# Side-chain replacements in a nanobody against a bacterial nucleotidyl transferase domain

The surface covered by the nanobody comprised a largely hydrophobic helix face, the loop that follows it, and a short strand with acidic residues nearby. It belonged to a bacterial polymerase nucleotidyl transferase domain-containing protein. All structures and binding outcomes described here were computed, not measured.

Target sequence: MVELKEIESLSKRIVKEFNPERIILFGSYAYGEPGPDSDVDLLVILRFEGRNFWKSLEILNRVNPSFPLELLARRPEDTSRRYSEGDPLIREALDRGKVLYERNG

Starting nanobody (VHH): QVQLVESGGGLVQAGGSLRLSCAASGFTSSIIVMNWFRRAPGKEREFVAAIRLDIDDTFYTDSVQGRFTISRDHAKNTVSLQMNSLRPEDTAVYYCAAAVSIRKRWFFYWGQGTRVTVSA

In silico complex, binder last:
């Protein structure tokens, strides 16, 4: 089991290194029953160029998490568009997720 | 057991070219991404290029876009970095790196590095 303080510590590292707009915890650690083998699910909303996969991997490489983690890097405008289009994953994360970080502004 | 072995480094004049190679062996799980990083004297290690091995999708840092090309040899499980129009600021130790995901844990493996020196 991953403790919330470990997830919050990772979130602070992501903020320091990448200056995101938001970090949202979703999935079983946010609104389910996480088991010993559950992965942590993070949506990291930030500005970047290129495809989502590469930014996600860059963040993972930089922070090198010690626990199973699915990290989704997304642009703010793409997130807003997908939400309005009814993307199930984005809707669930934004509607039911726990906001770990949100930039003032 | 797990090994990443770089080769192809050397001394070259500005404007010249070099081709780096990286051979991966001993991996029991599929490698998701092969990367090149570099470390210039007195600086932090920085990302250069990557290739996603399942679909051959590539990604480059801005400073090398259009000059460097990452490619893979499907038969040999090797990755190459063709470096053209080299500049003195490209001088660095170049590292091959592999990203592996095992049961959603990410593991990052590094080679020993190969030195590239670009003289003015």
């Amino acid at each position: 089991m991953v403790e919330l303080k470990e997830i919050e510590s990772l979130s602070k590292r992501i903020v320091k290194e990448f200056n995101p707009e938001r970090i949202i915890l979703f999935g079983s650690y946010a609104y389910g029953e996480p088991g010993p083998d559950s992965d942590v699910d993070l949506l990291v909303i930030l500005r970047f160029e290129g495809r989502n996969f590469w930014k996600s991997l860059e963040i993972l490489n930089r922070v090198n998490p010690s626990f199973p983690l699915e990290l989704l890097a997304r642009r703010p405008e793409d997130t807003s568009r997908r939400y309005s289009e009814g993307d199930p994953l984005i809707r669930e994360a934004l509607d039911r997720g726990k906001v770990l970080y949100e930039r003032n502004g | 057991q797990v090994q990443l072995v770089e080769s192809g480094g050397g001394l070259v004049q500005a404007g010249g070219s070099l081709r780096l190679s990286c051979a991966a062996s001993g991996f029991t799980s599929s490698i998701i991404v092969m990367n090149w990083f570099r470390r210039a004297p007195g600086k932090e290690r920085e990302f250069v290029a990557a290739i996603r091995l399942d679909i051959d999708d590539t990604f480059y840092t801005d400073s090398v876009q259009g000059r460097f090309t990452i490619s893979r040899d499907h038969a040999k499980n090797t990755v190459s970095l063709q470096m053209n129009s080299l500049r003195p600021e490209d001088t660095a130790v170049y590292y091959c790196a592999a990203a592996v995901s095992i049961r959603k844990r990410w593991f990052f493996y590094w080679g020993q590095g190969t030195r590239v020196t670009v003289s003015a």

Residues are numbered sequentially along each chain, not by an antibody scheme. In the starting model, binder Val33 and CDR2 gathered around target Phe53 and Trp54, while CDR3 reached from the helix to the loop and strand. Each replacement was made in the working design, meaning the best so far, and compared with it.

## F108V

Binder Phe108 in CDR3, which lay against target Leu57, Leu60 and Asn61, was replaced with valine. The design scored far below the starting nanobody. No reliable pose emerged, probably because valine was too short to cover the helix as the ring had.

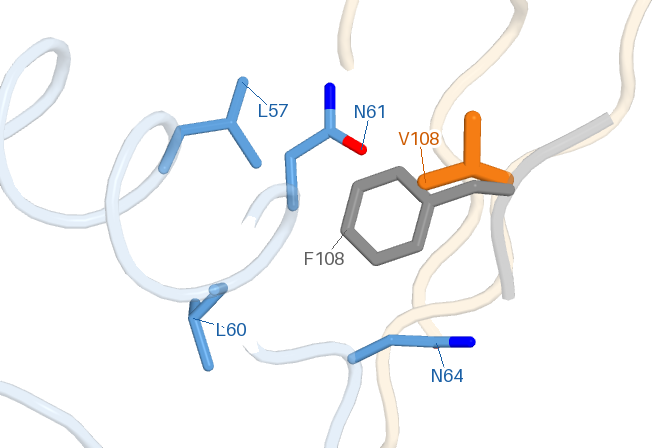
F108V beside target Leu57, Leu60, Asn61 and Asn64, with the old side chain gray, the new one orange and target residues blue. Each close-up shows one of several predicted models, with close polar atoms joined by dashes; the discussion ignores those that don't recur across predictions.

## A99G

Glycine replaced Ala99, a CDR3 residue that only grazed target Leu57. This design scored far below the starting one and could not be placed with confidence. So slight a contact does not explain the loss, though glycine may have loosened the loop.

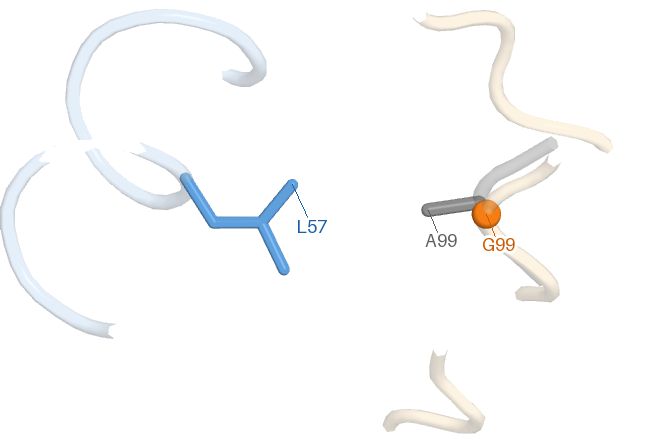
A99G near target Leu57.

## D57I

Binder Asp57 in CDR2 formed a salt bridge with target Arg51 and a hydrogen bond to target Trp54. With isoleucine there, the nanobody scored far below the working design. Its pose was uncertain, plausibly because a hydrocarbon side chain can supply neither polar interaction.

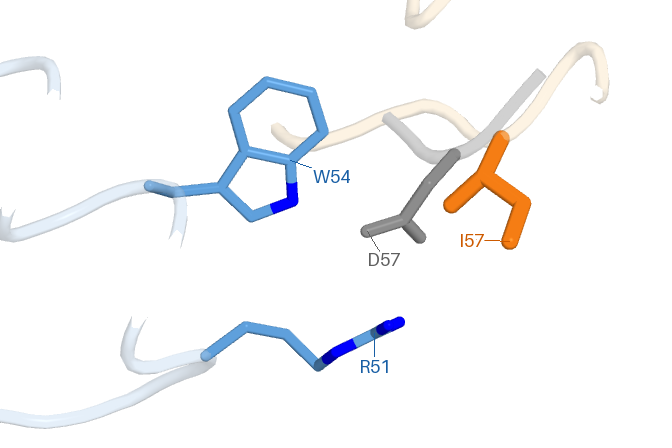
D57I with target Arg51 and Trp54.

## F108D

Aspartate took the place of binder Phe108, the ring resting on target Leu57, Leu60 and Asn61. The result scored far below the working design. No dependable complex was predicted, and a short, charged side chain was probably a poor partner for the leucines.

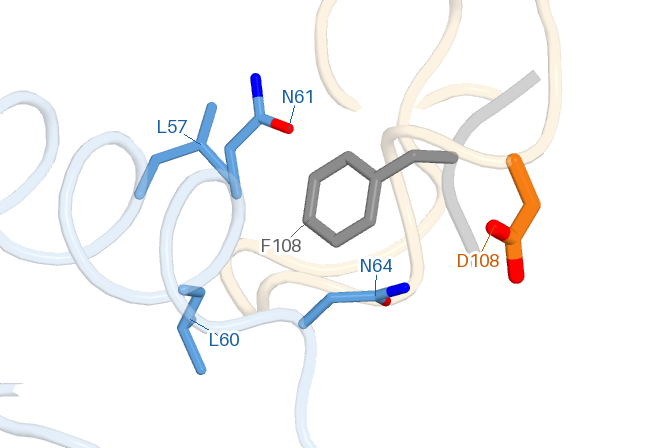
F108D beside target Leu57, Leu60, Asn61 and Asn64.

## T28I

Thr28 in CDR1, which had no consistent contact with the target, became isoleucine. This design scored above the starting nanobody and became the working design.

Ile28 made no consistent contact either. Elsewhere, binder Trp106 gained a hydrogen bond to the backbone of target Leu69, binder Phe108 reached target Asn64, and binder Arg105 stopped packing against target Ser66. The benefit may have been indirect, but the contacts do not show how it arose.

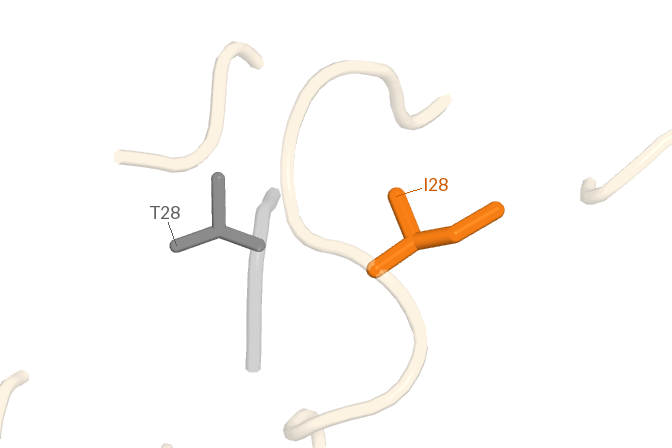
T28I, with no target residue close enough to be drawn.

## R52K

Arg52 in CDR2, which lay against target Phe53 and Trp54, was changed to lysine. The nanobody scored below the working design.

Lysine touched the same two rings. Binder Lys104 gained a salt bridge with target Asp39, and binder Phe108 traded target Asn64 for Leu57. Arginine's flat guanidinium group may suit aromatic neighbours better than lysine's amine does.

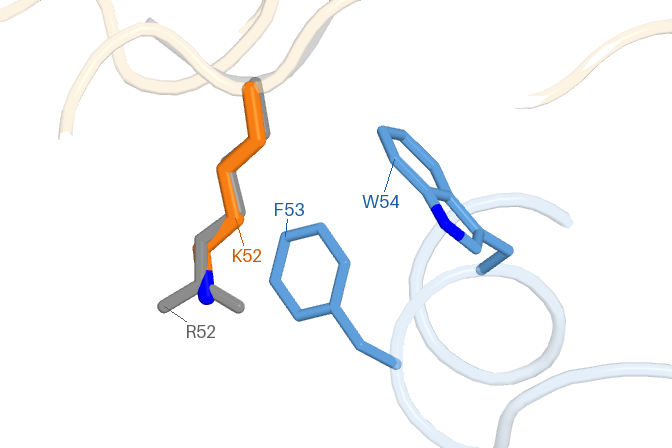
R52K against target Phe53 and Trp54.

## D57M

Methionine replaced binder Asp57, the polar partner of target Arg51 and Trp54. This variant scored far below the working design and had no convincing pose. A flexible hydrophobic chain appeared no more able than isoleucine to stand in for the carboxylate.

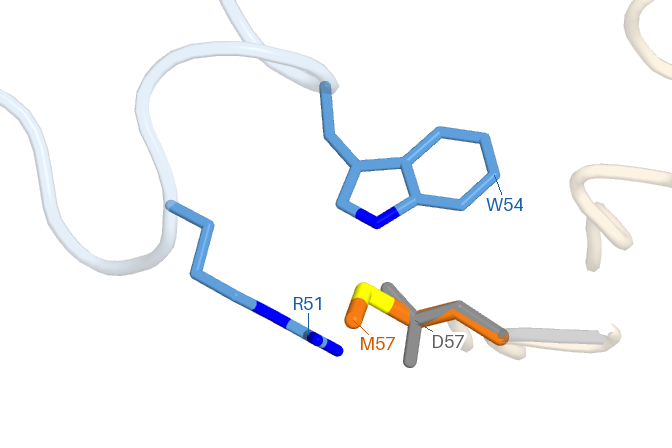
D57M with target Arg51 and Trp54.

## F108V in the T28I background

Binder Phe108, now touching target Leu60, Asn61 and Asn64, was replaced with valine. The combination scored far below the working design. Its placement was unreliable, suggesting that Ile28 had not eased the need for the ring.

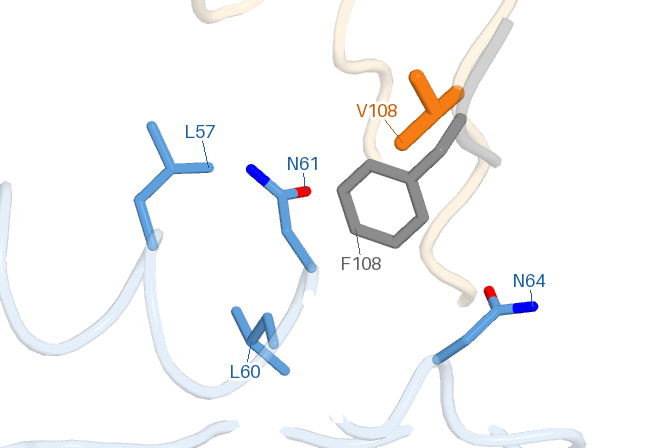
F108V beside target Leu57, Leu60, Asn61 and Asn64.

## A50S

Ala50 in CDR2 sat against target Trp54 and was changed to serine. The design scored far below its parent. Serine still touched Trp54, so the contacts alone do not explain the drop. One possibility is that its hydroxyl was buried without a hydrogen-bond partner.

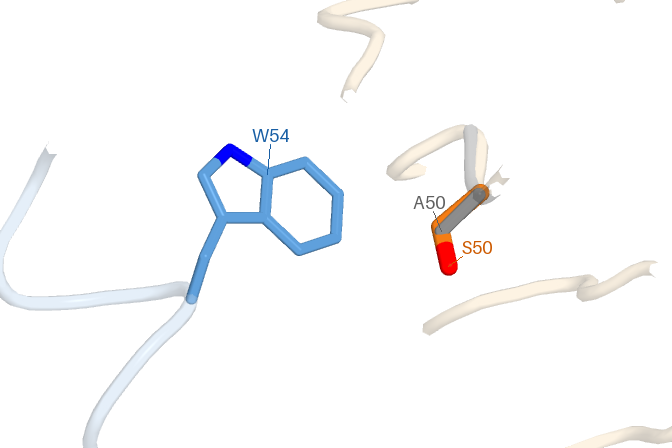
A50S against target Trp54.

## R103K

Lysine replaced Arg103, a CDR3 residue that just brushed target Pro68. The variant scored about level with the working design and was not carried forward. Lysine made the same marginal contact, consistent with a peripheral position that accepts either basic side chain.

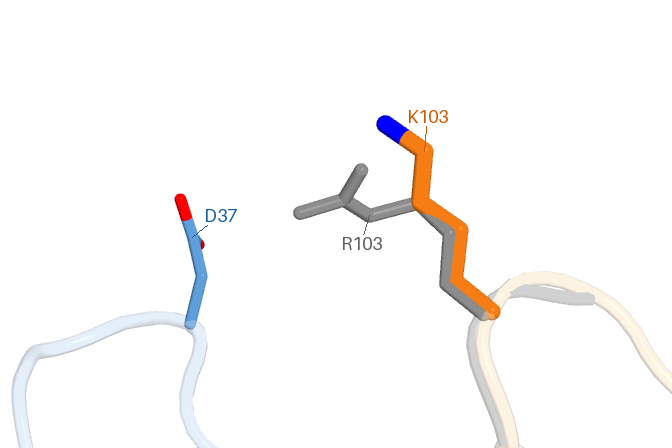
R103K near target Asp37.

## D57S

Binder Asp57, which bonded to target Arg51 and Trp54, became serine. This nanobody scored below the working design. Serine made a hydrogen bond to Arg51 but lost the salt bridge and the bond to Trp54. The remaining polar link may explain why the setback was smaller than with isoleucine or methionine.

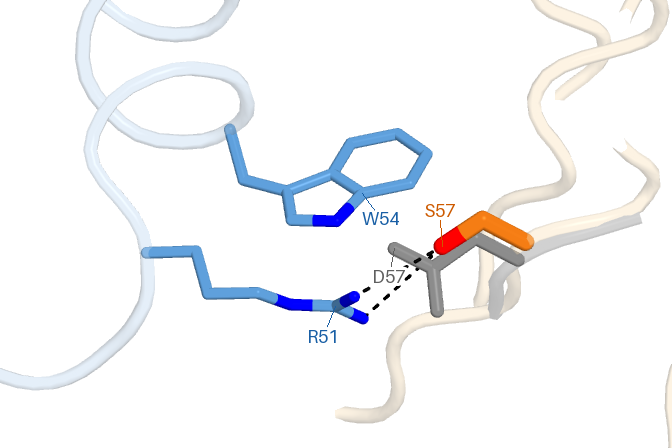
D57S with target Arg51 and Trp54.

## K104R

Arginine replaced Lys104 in CDR3. The lysine lay against target Asp39 and Pro68, formed a salt bridge with target Glu70, and shared a backbone hydrogen bond with target Leu69. The result scored far below the working design.

Arginine kept all these interactions, adding a salt bridge with Asp39 and packing against Glu70. The contacts therefore do not account for the outcome, although the bulkier head group may have fitted poorly.

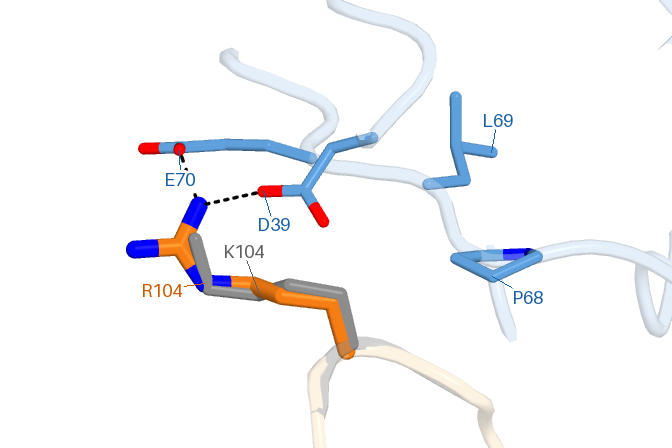
K104R among target Asp39, Pro68, Leu69 and Glu70.

## A50M

Binder Ala50, in contact with target Trp54, was replaced with methionine. The design scored far below its parent, and no trustworthy pose was found. Methionine probably crowded the tryptophan. Together with the serine result, this suggested a site for a side chain both small and nonpolar.

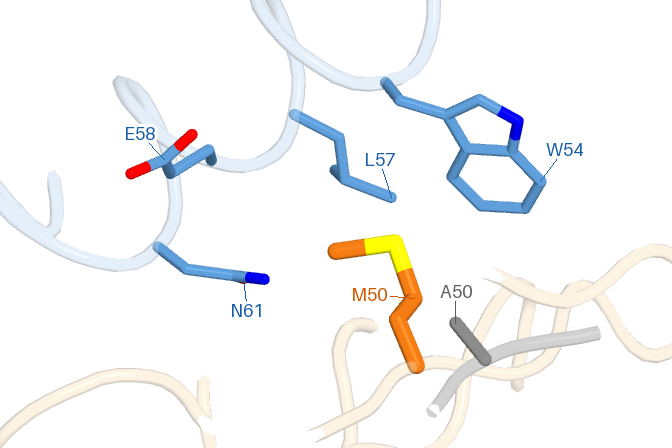
A50M near target Trp54, Leu57, Glu58 and Asn61.

## R105Y

Arg105 in CDR3 lay on target Phe67 and Pro68 and hydrogen-bonded to the backbone of target Ser66. With tyrosine in its place, the nanobody scored above the working design, and R105Y was kept alongside T28I.

Tyrosine lost the hydrogen bond but stayed against Phe67 and Pro68. Aromatic rings pack well with proline and phenylalanine, which may have outweighed that loss.

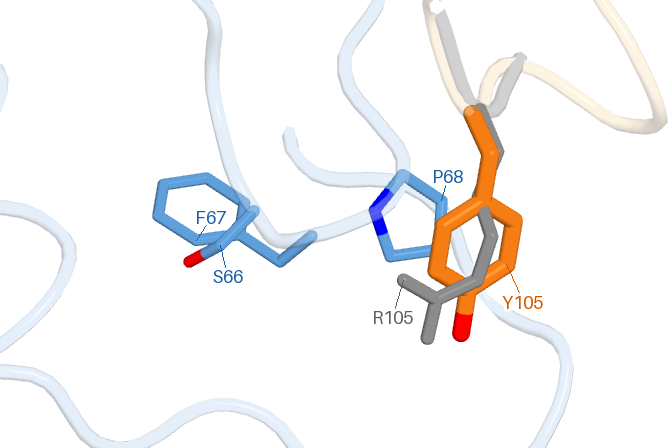
R105Y beside target Ser66, Phe67 and Pro68.

## F108I

Isoleucine replaced binder Phe108, which spanned target Leu60, Asn61 and Asn64. This variant scored far below the working design.

Isoleucine reached only Asn61, and binder Trp106 lost its hydrogen bond to the backbone of target Leu69. As with valine, hydrophobicity seemed insufficient without the ring's length and flat face.

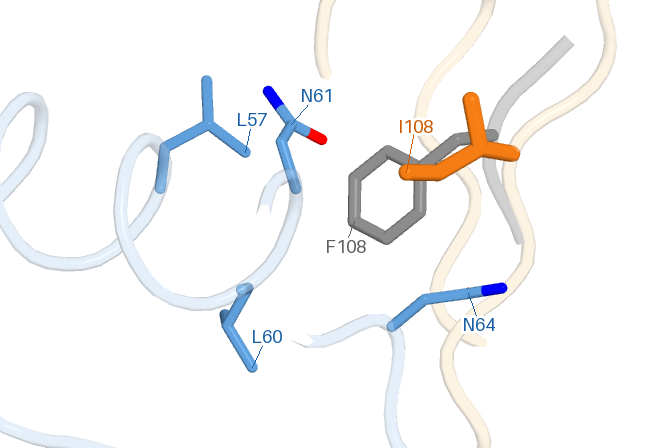
F108I beside target Leu57, Leu60, Asn61 and Asn64.

## S101R

Ser101 in CDR3, which had no lasting contact with the target, became arginine. The design scored above its parent, and S101R joined T28I and R105Y in the working design.

Arg101 formed salt bridges with target Asp39 and Glu70 and a hydrogen bond to the backbone of target Leu69, while binder Lys104 gave up its salt bridge with Glu70. The long, positive side chain probably helped by reaching an acidic patch that serine could not.

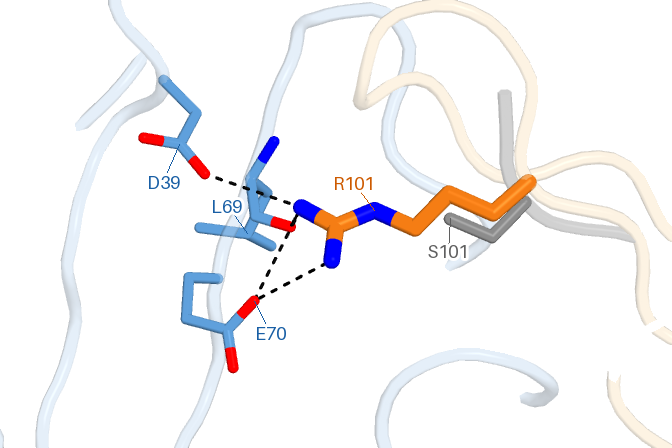
S101R with target Asp39, Leu69 and Glu70.

## Y105D

Binder Tyr105, by now resting on target Ser66, Phe67 and Pro68, was changed to aspartate. The nanobody scored far below the working design and could not be positioned reliably. Aspartate lacks the broad packing surface of tyrosine or arginine, and the target's nearby acidic residues may also have repelled it.

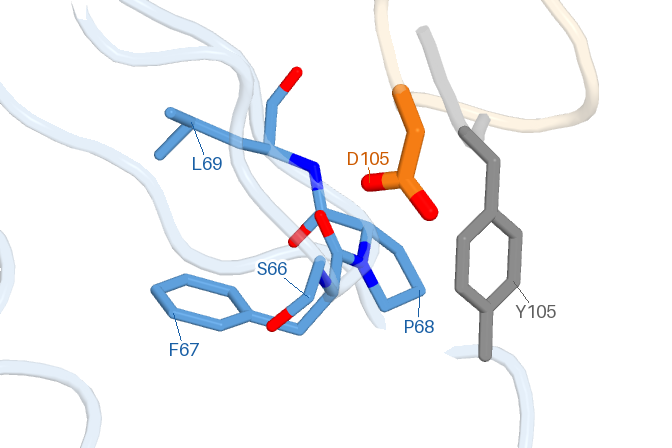
Y105D beside target Ser66, Phe67, Pro68 and Leu69.

## T28I, S101R and R105Y together

The best design overall carried these three replacements. It scored far above the starting nanobody, and its interface was predicted with confidence.

Final sequence: QVQLVESGGGLVQAGGSLRLSCAASGFISSIIVMNWFRRAPGKEREFVAAIRLDIDDTFYTDSVQGRFTISRDHAKNTVSLQMNSLRPEDTAVYYCAAAVRIRKYWFFYWGQGTRVTVSA

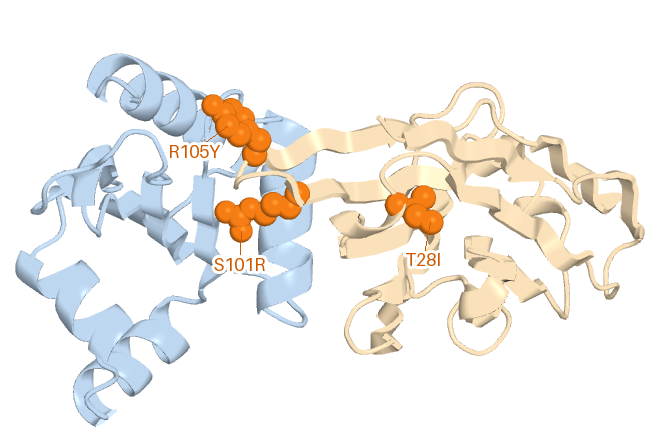
The whole final complex, with the target pale blue, the binder pale orange, and the side chains changed by T28I, S101R and R105Y as orange spheres.

Along the target helix, the predictions favored phenylalanine at binder position 108, a small nonpolar alanine at 50 against target Trp54, arginine over lysine at 52, and aspartate at 57 opposite target Arg51. Binder Val33, Phe59 and Trp106 also supplied hydrophobic packing there, but were never varied.

Along the target loop and strand, they favored an aromatic tyrosine at binder position 105, lysine at 104, and arginine at 101 facing target Asp39 and Glu70. Away from the main contacts, isoleucine was preferred to threonine at binder position 28, and 103 accepted arginine or lysine.

For predicted binding, the binder replacements to avoid were smaller aliphatic or acidic residues at 108, polar or bulky ones at 50, glycine at 99, arginine at 104, aspartate at 105, and loss of the negative charge at 57, especially to a hydrophobic side chain.